# A nanobody against a LysR family transcriptional regulator

The surface covered by the binder was mostly one face of a helix and the loop following it, with small and hydrophobic residues lying between arginines at one end and glutamates at the other. It belonged to a LysR family transcriptional regulator from Pseudomonadota, possibly represented here by a single domain. All structures and binding outcomes below were predictions, with no experimental measurements behind them.

Target sequence: MLDLRRLRYFVALADELHFGRAAQRLHVAQPPLTRQIGLLEAELEFPLFQRTSRTVQLTTAGRRFLPFARAIVDDCVRAEDYARKLARGTAGS

Starting nanobody (VHH) sequence: QVQLVESGGGLVQVGGSLRLSCVVSGSVRNLPILGWYRQAPGKRREMVADIFLFGSTNYAGSVKGRFTISRDNAKKTSYLQMNNVKPEDTGVYYCRLDTEDDYWGQGTQVTVSS

Backbone model:
């Protein structure tokens, strides 16, 4: 089953196309970010990024997978926001 | 059961070369991240290099340009080519398989002599 943390990391790296900036945005060190991307690629059995000495780019498969990953992450945020509203409504509004 | 076996350690002269191998056996779907770590006497185990399933590599600064990690997925093997070795490269070298679980080999001694 897809891991939400790995999807969040994938989306951030896809937006930044730079490991250092993505790590800063996520408030993590770069090695954990790199590790989680590698584990996701192994689970999917295809690479999401191609990396040269100085560039990071999405692969074709990465570009095709990104909308799915983004939708899952966005739905999790929406579910969490809705859950908070239920808790506040239950507790006293 | 997953098992990692290192080989290729030994004595090497300063400036020389040595190639380490690590064979992974057991029931694993794939090998997401294969790594090499080392530990000198009295020091903490440190990362030397790792290589990801699709070929991306990372190196410790102290070995960059001298060491090369590679992998052969068909043989479930990682390699560490050590060139231009220095006395500070002396230590026990451990193979690592990084998955959801974490697996280590028992280590192979590398000794750099002058």
């Amino acid at each position: 089953m897809l891991d939400l943390r790995r999807l969040r990391y994938f989306v951030a790296l896809a937006d930044e196309l730079h490991f250092g900036r993505a790590a800063q945005r996520l408030h993590v060190a770069q090695p954990p970010l790199t590790r989680q991307i590698g584990l996701l690629e192994a689970e999917l059995e295809f690479p999401l990024f191609q990396r040269t000495s100085r560039t990071v780019q999405l692969t074709t498969a990465g570009r095709r997978f990104l909308p799915f990953a983004r939708a899952i992450v966005d739905d999790c945020v929406r579910a969490e926001d809705y859950a908070r509203k239920l808790a506040r409504g239950t507790a006293g509004s | 059961q997953v098992q990692l076996v290192e080989s290729g350690g030994g004595l090497v002269q300063v400036g020389g070369s040595l190639r380490l191998s690590c064979v992974v056996s057991g029931s694993v779907r794939n090998l997401p991240i294969l790594g090499w770590y080392r530990q000198a006497p009295g020091k903490r185990r440190e990362m030397v290099a790792d290589i990801f399933l699709f070929g991306s590599t990372n190196y410790a600064g102290s070995v960059k340009g001298r060491f090369t990690i590679s992998r052969d997925n068909a043989k479930k093997t990682s390699y560490l080519q050590m060139n231009n070795v220095k006395p500070e490269d002396t230590g026990v070298y451990y193979c690592r398989l990084d998955t959801e679980d974490d697996y280590w080999g028992q280590g192979t001694q590398v000794t750099v002599s002058s």

Residues are numbered sequentially along each chain, not by an antibody scheme. Substitutions were always in the binder, and each variant was built on and compared with the incumbent, the best design up to that point.

## The three CDRs along the helix and loop

The first variant combined P32->Y in CDR1, F52->H and F54->I in CDR2, and D98->Y in CDR3. P32 had rested on the target's L39 and A42, F52 on T34, R35 and G38, and F54 on E41, E45, F46 and P47, while D98 formed a salt bridge with R35. Predicted binding was far weaker. The variant could not be placed reliably on the target, and no single substitution could be blamed.

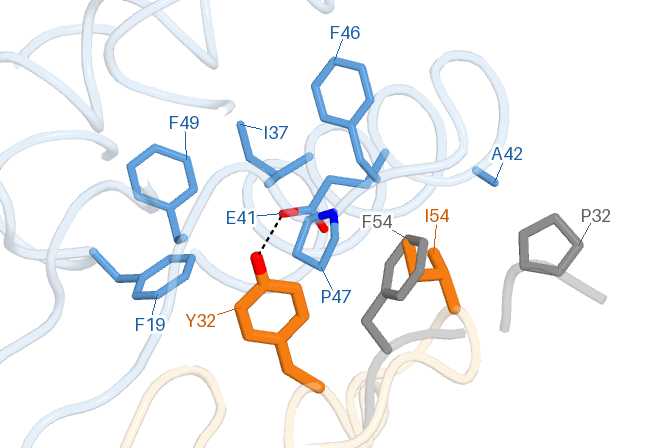
F54->I and P32->Y near the target's E41, A42, F46 and P47, with old side chains in gray, new ones in orange and target residues in blue. These views use one predicted model apiece and draw its polar contacts as dashes; the description keeps to bonds found in a majority of the models.

Next came P32->E, I33->L, F54->Q and T99->K. Besides the contacts of P32 and F54, these involved I33, which lay against the target's R35 and L39, and T99, whose backbone hydrogen-bonded to R35. The set was computed to be highly unfavorable, and its position on the target was uncertain. Polar side chains at 32 and 54 may have suited the nonpolar contacts poorly, though neither was tested alone.

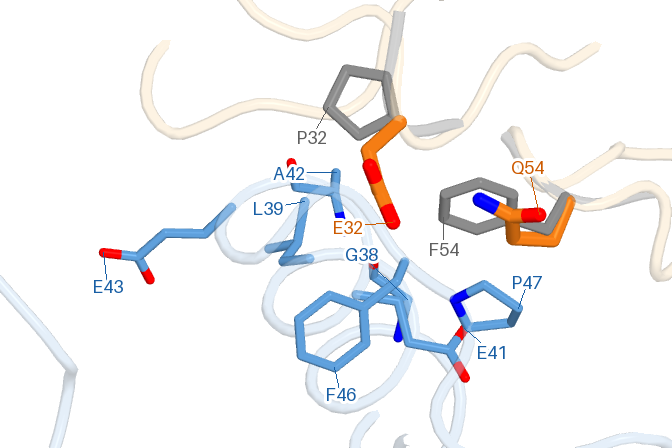
F54->Q and P32->E, overlaid on the earlier design's pose, near the target's L39, E41, A42, F46 and P47.

Another variant carried N30->I, I33->Y, F54->W and T99->E, altering three of the same positions plus N30, a hydrogen-bond partner of the target's A42 backbone. It was predicted to weaken binding greatly and gave no dependable binding mode. Larger rings at 33 and 54 might have crowded the interface, but that remained a guess.

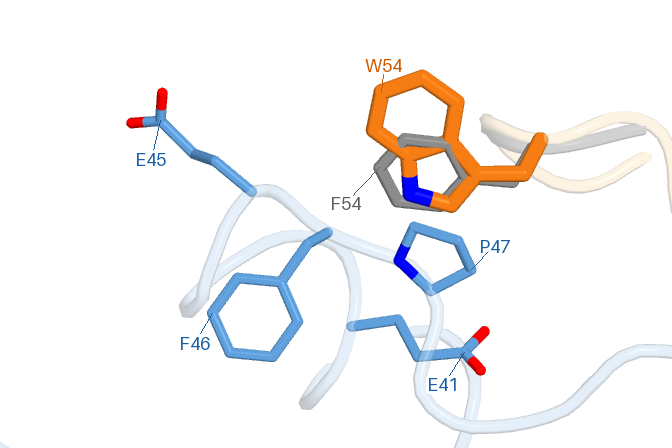
F54->W, overlaid on the earlier design's pose, beside the target's E41, E45, F46 and P47.

R29->G, I33->V, F52->L and F54->D trimmed four contacting side chains. R29 in CDR1 had formed a salt bridge with the target's E45 and a hydrogen bond to the E43 backbone. Predicted binding was again much weaker, without a trustworthy pose. Lost packing, the missing arginine and a new acid near E41 and E45 were all plausible causes. The starting design remained the incumbent.

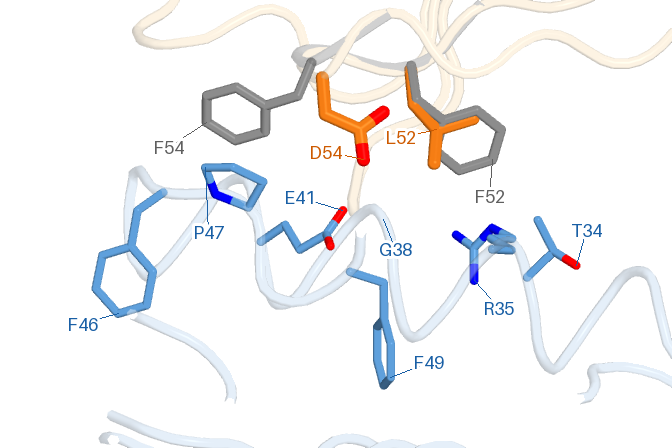
F54->D and F52->L, overlaid on the earlier design's pose, with the target's T34, R35, G38, E41, F46 and P47.

## CDR2 near T34

F52->Y added a hydroxyl to the ring that covered the target's T34, R35 and G38. This substitution was predicted to strengthen binding, and the variant became the incumbent. Tyrosine touched the same residues, so the contacts did not explain the gain. Glycine has no side chain, and G38 probably left room for either flat ring to lie close to the helix.

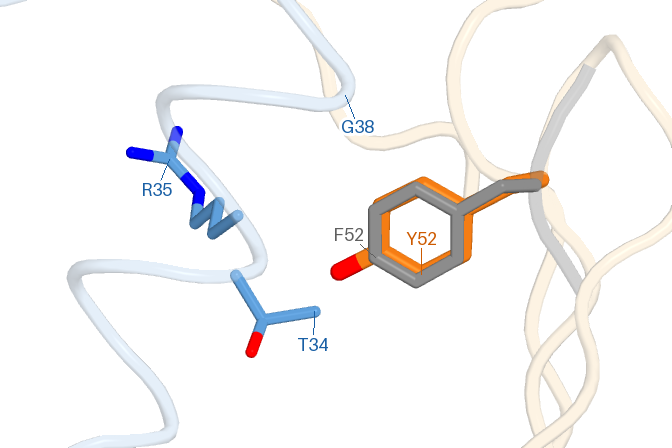
F52->Y against the target's T34, R35 and G38.

N58->E put a negative charge at a CDR2 position that had no consistent contact with the target. Predicted binding was essentially unchanged, and the substitution was not kept. The glutamate only grazed the target's T34 and R51, probably too loosely for its charge to help. Elsewhere, the binder's R96 came near the like-charged R35 of the target.

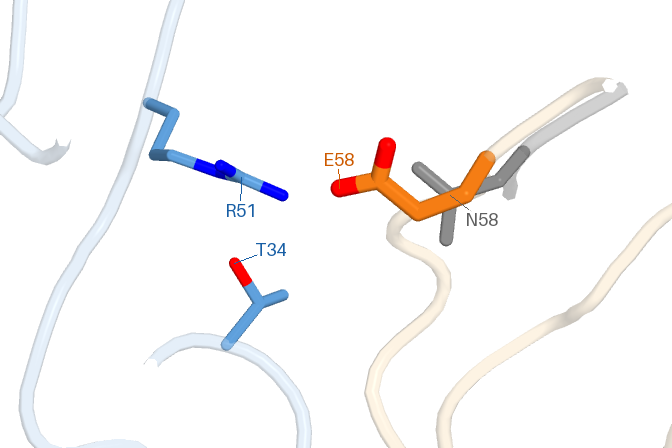
N58->E near the target's T34 and R51.

## CDR1 at L39 and E45

I33->E replaced a hydrophobic side chain that sat on the target's L39 in the incumbent. It was computed to be very unfavorable, and no reliable pose emerged. Although the target's R35 was nearby, a carboxylate against leucine would give up hydrophobic contact and lose some of its hydration, which likely outweighed any charge attraction.

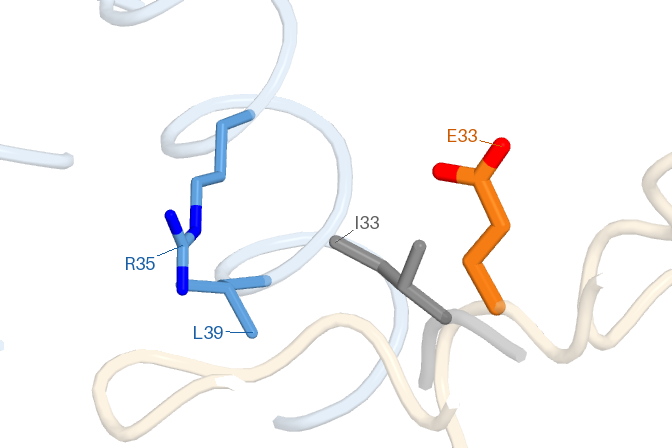
I33->E beside the target's R35 and L39.

R29->K exchanged one basic residue for another where arginine had paired with the target's E45 and hydrogen-bonded to the E43 backbone. The substitution made little difference to predicted binding, and arginine stayed. Lysine kept the packing and salt bridge with E45 but lost the hydrogen bond, suggesting that this bond was dispensable when the charge pair remained.

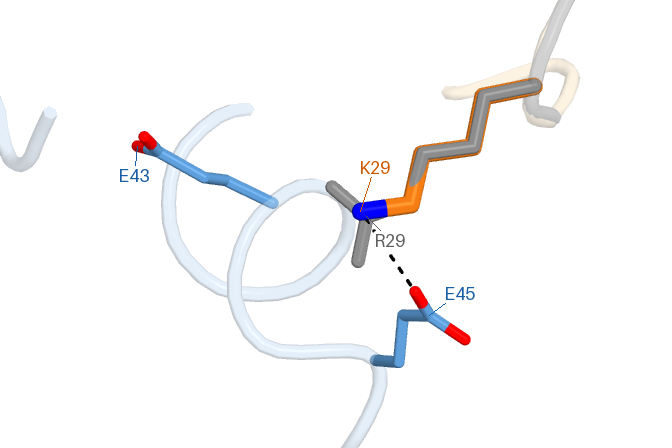
R29->K with the target's E43 and E45.

## CDR3, CDR2 and the target's arginines

D98->N swapped the carboxylate paired with the target's R35 for a neutral amide of similar size. Predicted binding was weaker. Asparagine still touched R35 and hydrogen-bonded to it, but the salt bridge was gone. Because the shape hardly changed, the missing negative charge was the likely cause.

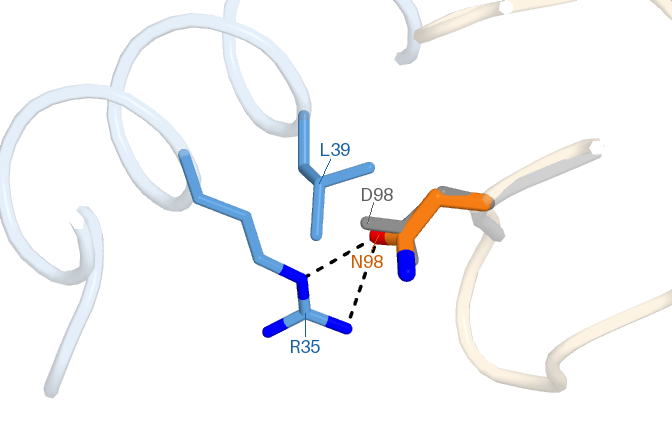
D98->N near the target's R35 and L39.

S56->V in CDR2 came together with E100->D, D101->P and D102->E in CDR3. Of the old residues, only E100 had a steady contact, a salt bridge with the target's R6. The combination was computed to be favorable, and all four substitutions passed into the new incumbent.

V56 now leaned on the target's R51, while the shorter D100 paired with both R6 and R35 and touched L39. P101 and E102 made no lasting contact. The binder's T99 lost its backbone hydrogen bond to R35, and its R96 sat close to that same positive charge. The added contacts at 56 and 100 offered a plausible explanation, but the credit could not be divided among the substitutions.

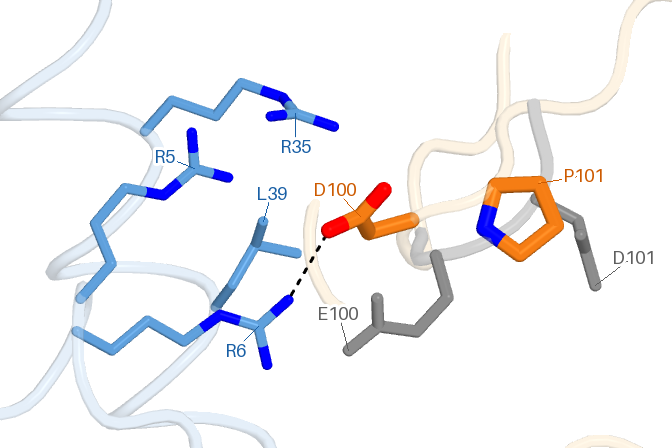
E100->D and D101->P with the target's R5, R6, R35 and L39.

P32->A, Y52->F, N58->E and D100->K were then combined. P32 had contacted the target's L39 and A42, Y52 covered T34, R35 and G38, N58 had no steady partner, and D100 bridged R6 and R35. The result was far weaker predicted binding and an unresolved pose. Placing lysine between two arginines was an obvious suspect, though the other substitutions could have contributed.

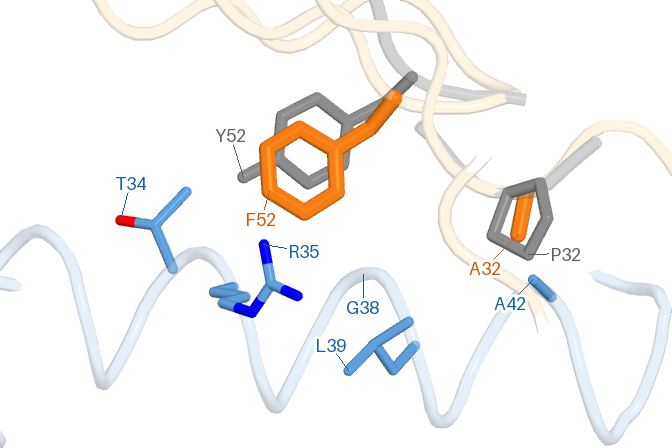
Y52->F and P32->A along the target's T34, R35, G38, L39 and A42.

## The surface around R35 and L39

D98->F put an aromatic ring in place of the aspartate paired with the target's R35. It was predicted to weaken binding sharply. Phenylalanine lay against R35, but the salt bridge disappeared, as did the one from the binder's D100 to R35. Nonpolar contact apparently could not replace those charge pairs, and the ring may have disturbed the neighboring acid's approach.

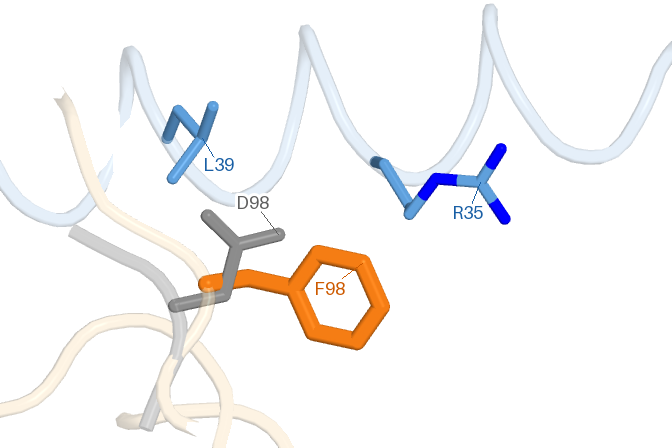
D98->F beside the target's R35 and L39.

I33->M substituted a longer, unbranched side chain for the isoleucine that touched the target's R35 and L39. Predicted binding became much weaker. Methionine held no consistent contact with the target. Together with I33->E, this suggested that the position needed isoleucine's compact, branched shape as well as its hydrophobicity.

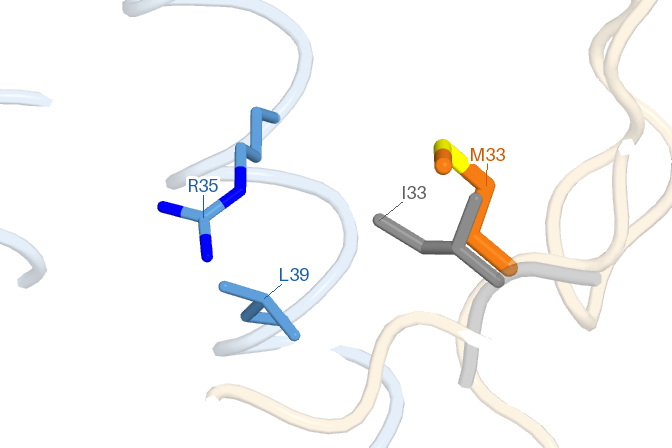
I33->M near the target's R35 and L39.

L53->F, F54->M, R96->L and D98->Y spanned CDR2 and CDR3. L53 had rested on the target's A42 and F54 on E41, E45, F46 and P47, while R96 lay near R35 and D98 paired with it. Together they were computed to be strongly unfavorable.

F53 reached E45 as well as A42, M54 kept the old ring's partners, and L96 had no steady contact. Y98 touched R35 and L39 without a salt bridge. The binder's D100 traded R6 for R5, its R29 no longer packed against E45, and its I33 left L39. Any benefit from removing the repulsion at 96 was hidden. Losing D98 probably contributed, given the single substitutions there.

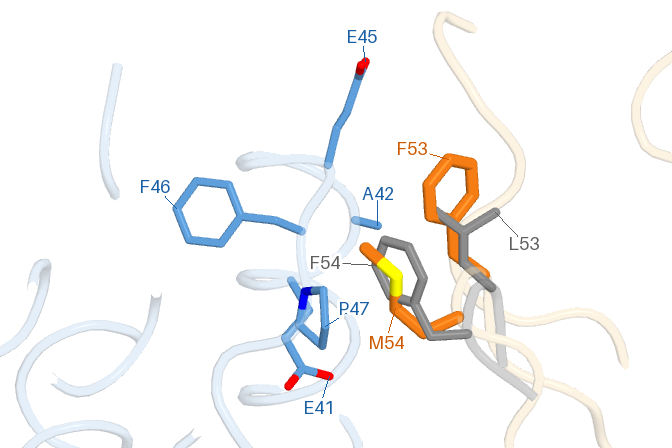
F54->M and L53->F against the target's E41, A42, E45, F46 and P47.

D98->L replaced the acid facing the target's R35 with a nonpolar side chain of similar branching. Predicted binding was far weaker. Leucine touched R35, but neither it nor the binder's D100 formed a salt bridge there. The binder's R96 also no longer lay near R35, which evidently did not compensate. As with asparagine and phenylalanine, contact without charge seemed insufficient.

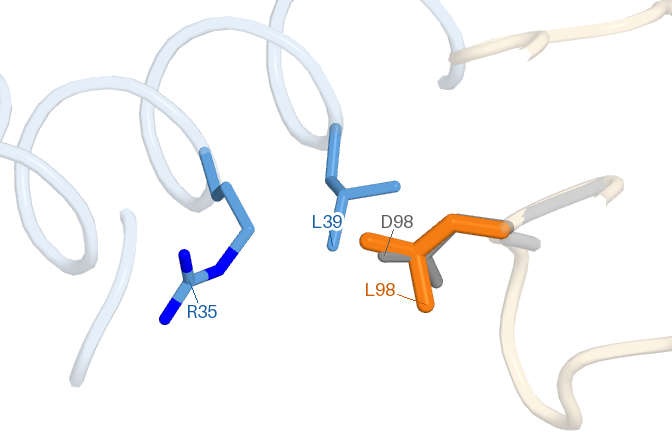
D98->L next to the target's R35 and L39.

Y52->F removed the hydroxyl from the ring over the target's T34, R35 and G38. Predicted binding stayed about the same, and the incumbent kept tyrosine. Phenylalanine made the same contacts. The earlier advantage of tyrosine therefore appeared to depend on the surrounding design, or to be less secure than it first looked.

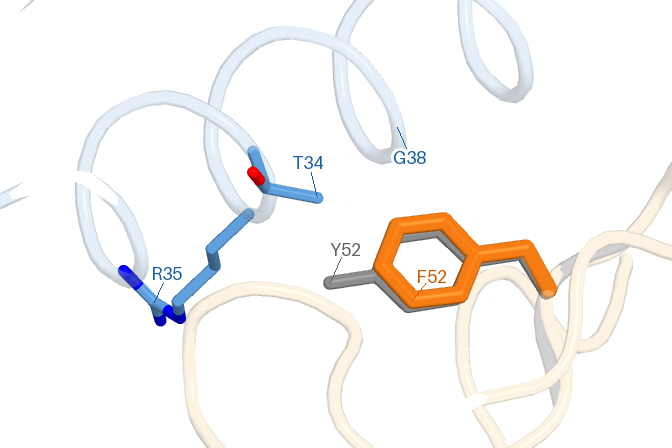
Y52->F over the target's T34, R35 and G38.

## The whole interface

The best design carried F52->Y, S56->V, E100->D, D101->P and D102->E. Its predicted binding was far stronger than that of the starting nanobody, with moderate confidence in the modelled interface.

Final sequence: QVQLVESGGGLVQVGGSLRLSCVVSGSVRNLPILGWYRQAPGKRREMVADIYLFGVTNYAGSVKGRFTISRDNAKKTSYLQMNNVKPEDTGVYYCRLDTDPEYWGQGTQVTVSS

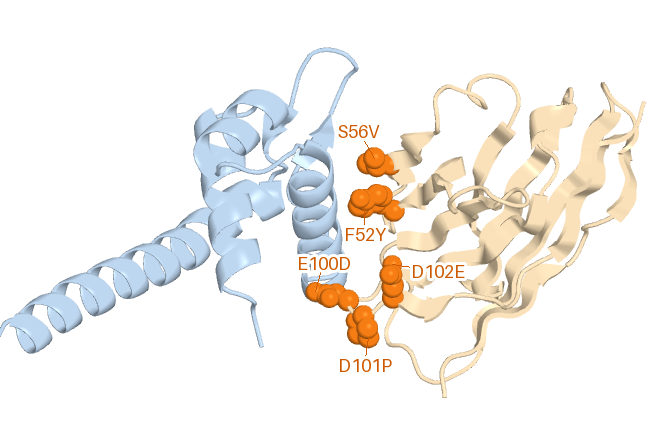
The final complex, with the target in pale blue, the binder in pale orange and side chains differing from the start as orange spheres.

The predictions favored acidic binder residues facing the target's arginines. D98 against R35 had the clearest support. D100 between R6 and R35, and V56 against R51, belonged to a favorable set but were never introduced alone. Along the helix, the predictions favored isoleucine at binder position 33 against L39 and accepted tyrosine or phenylalanine at 52 over G38. At 29, either arginine or lysine served opposite the target's E45.

The binder's N30, P32 and L53 around A42, and F54 on the loop through P47, completed the interface. They were changed only in combinations predicted to bind far more weakly, so keeping them was the cautious choice, although their individual importance was unresolved. The clearest things to avoid were neutral or hydrophobic replacements for D98, and an acid or a flexible methionine in place of I33.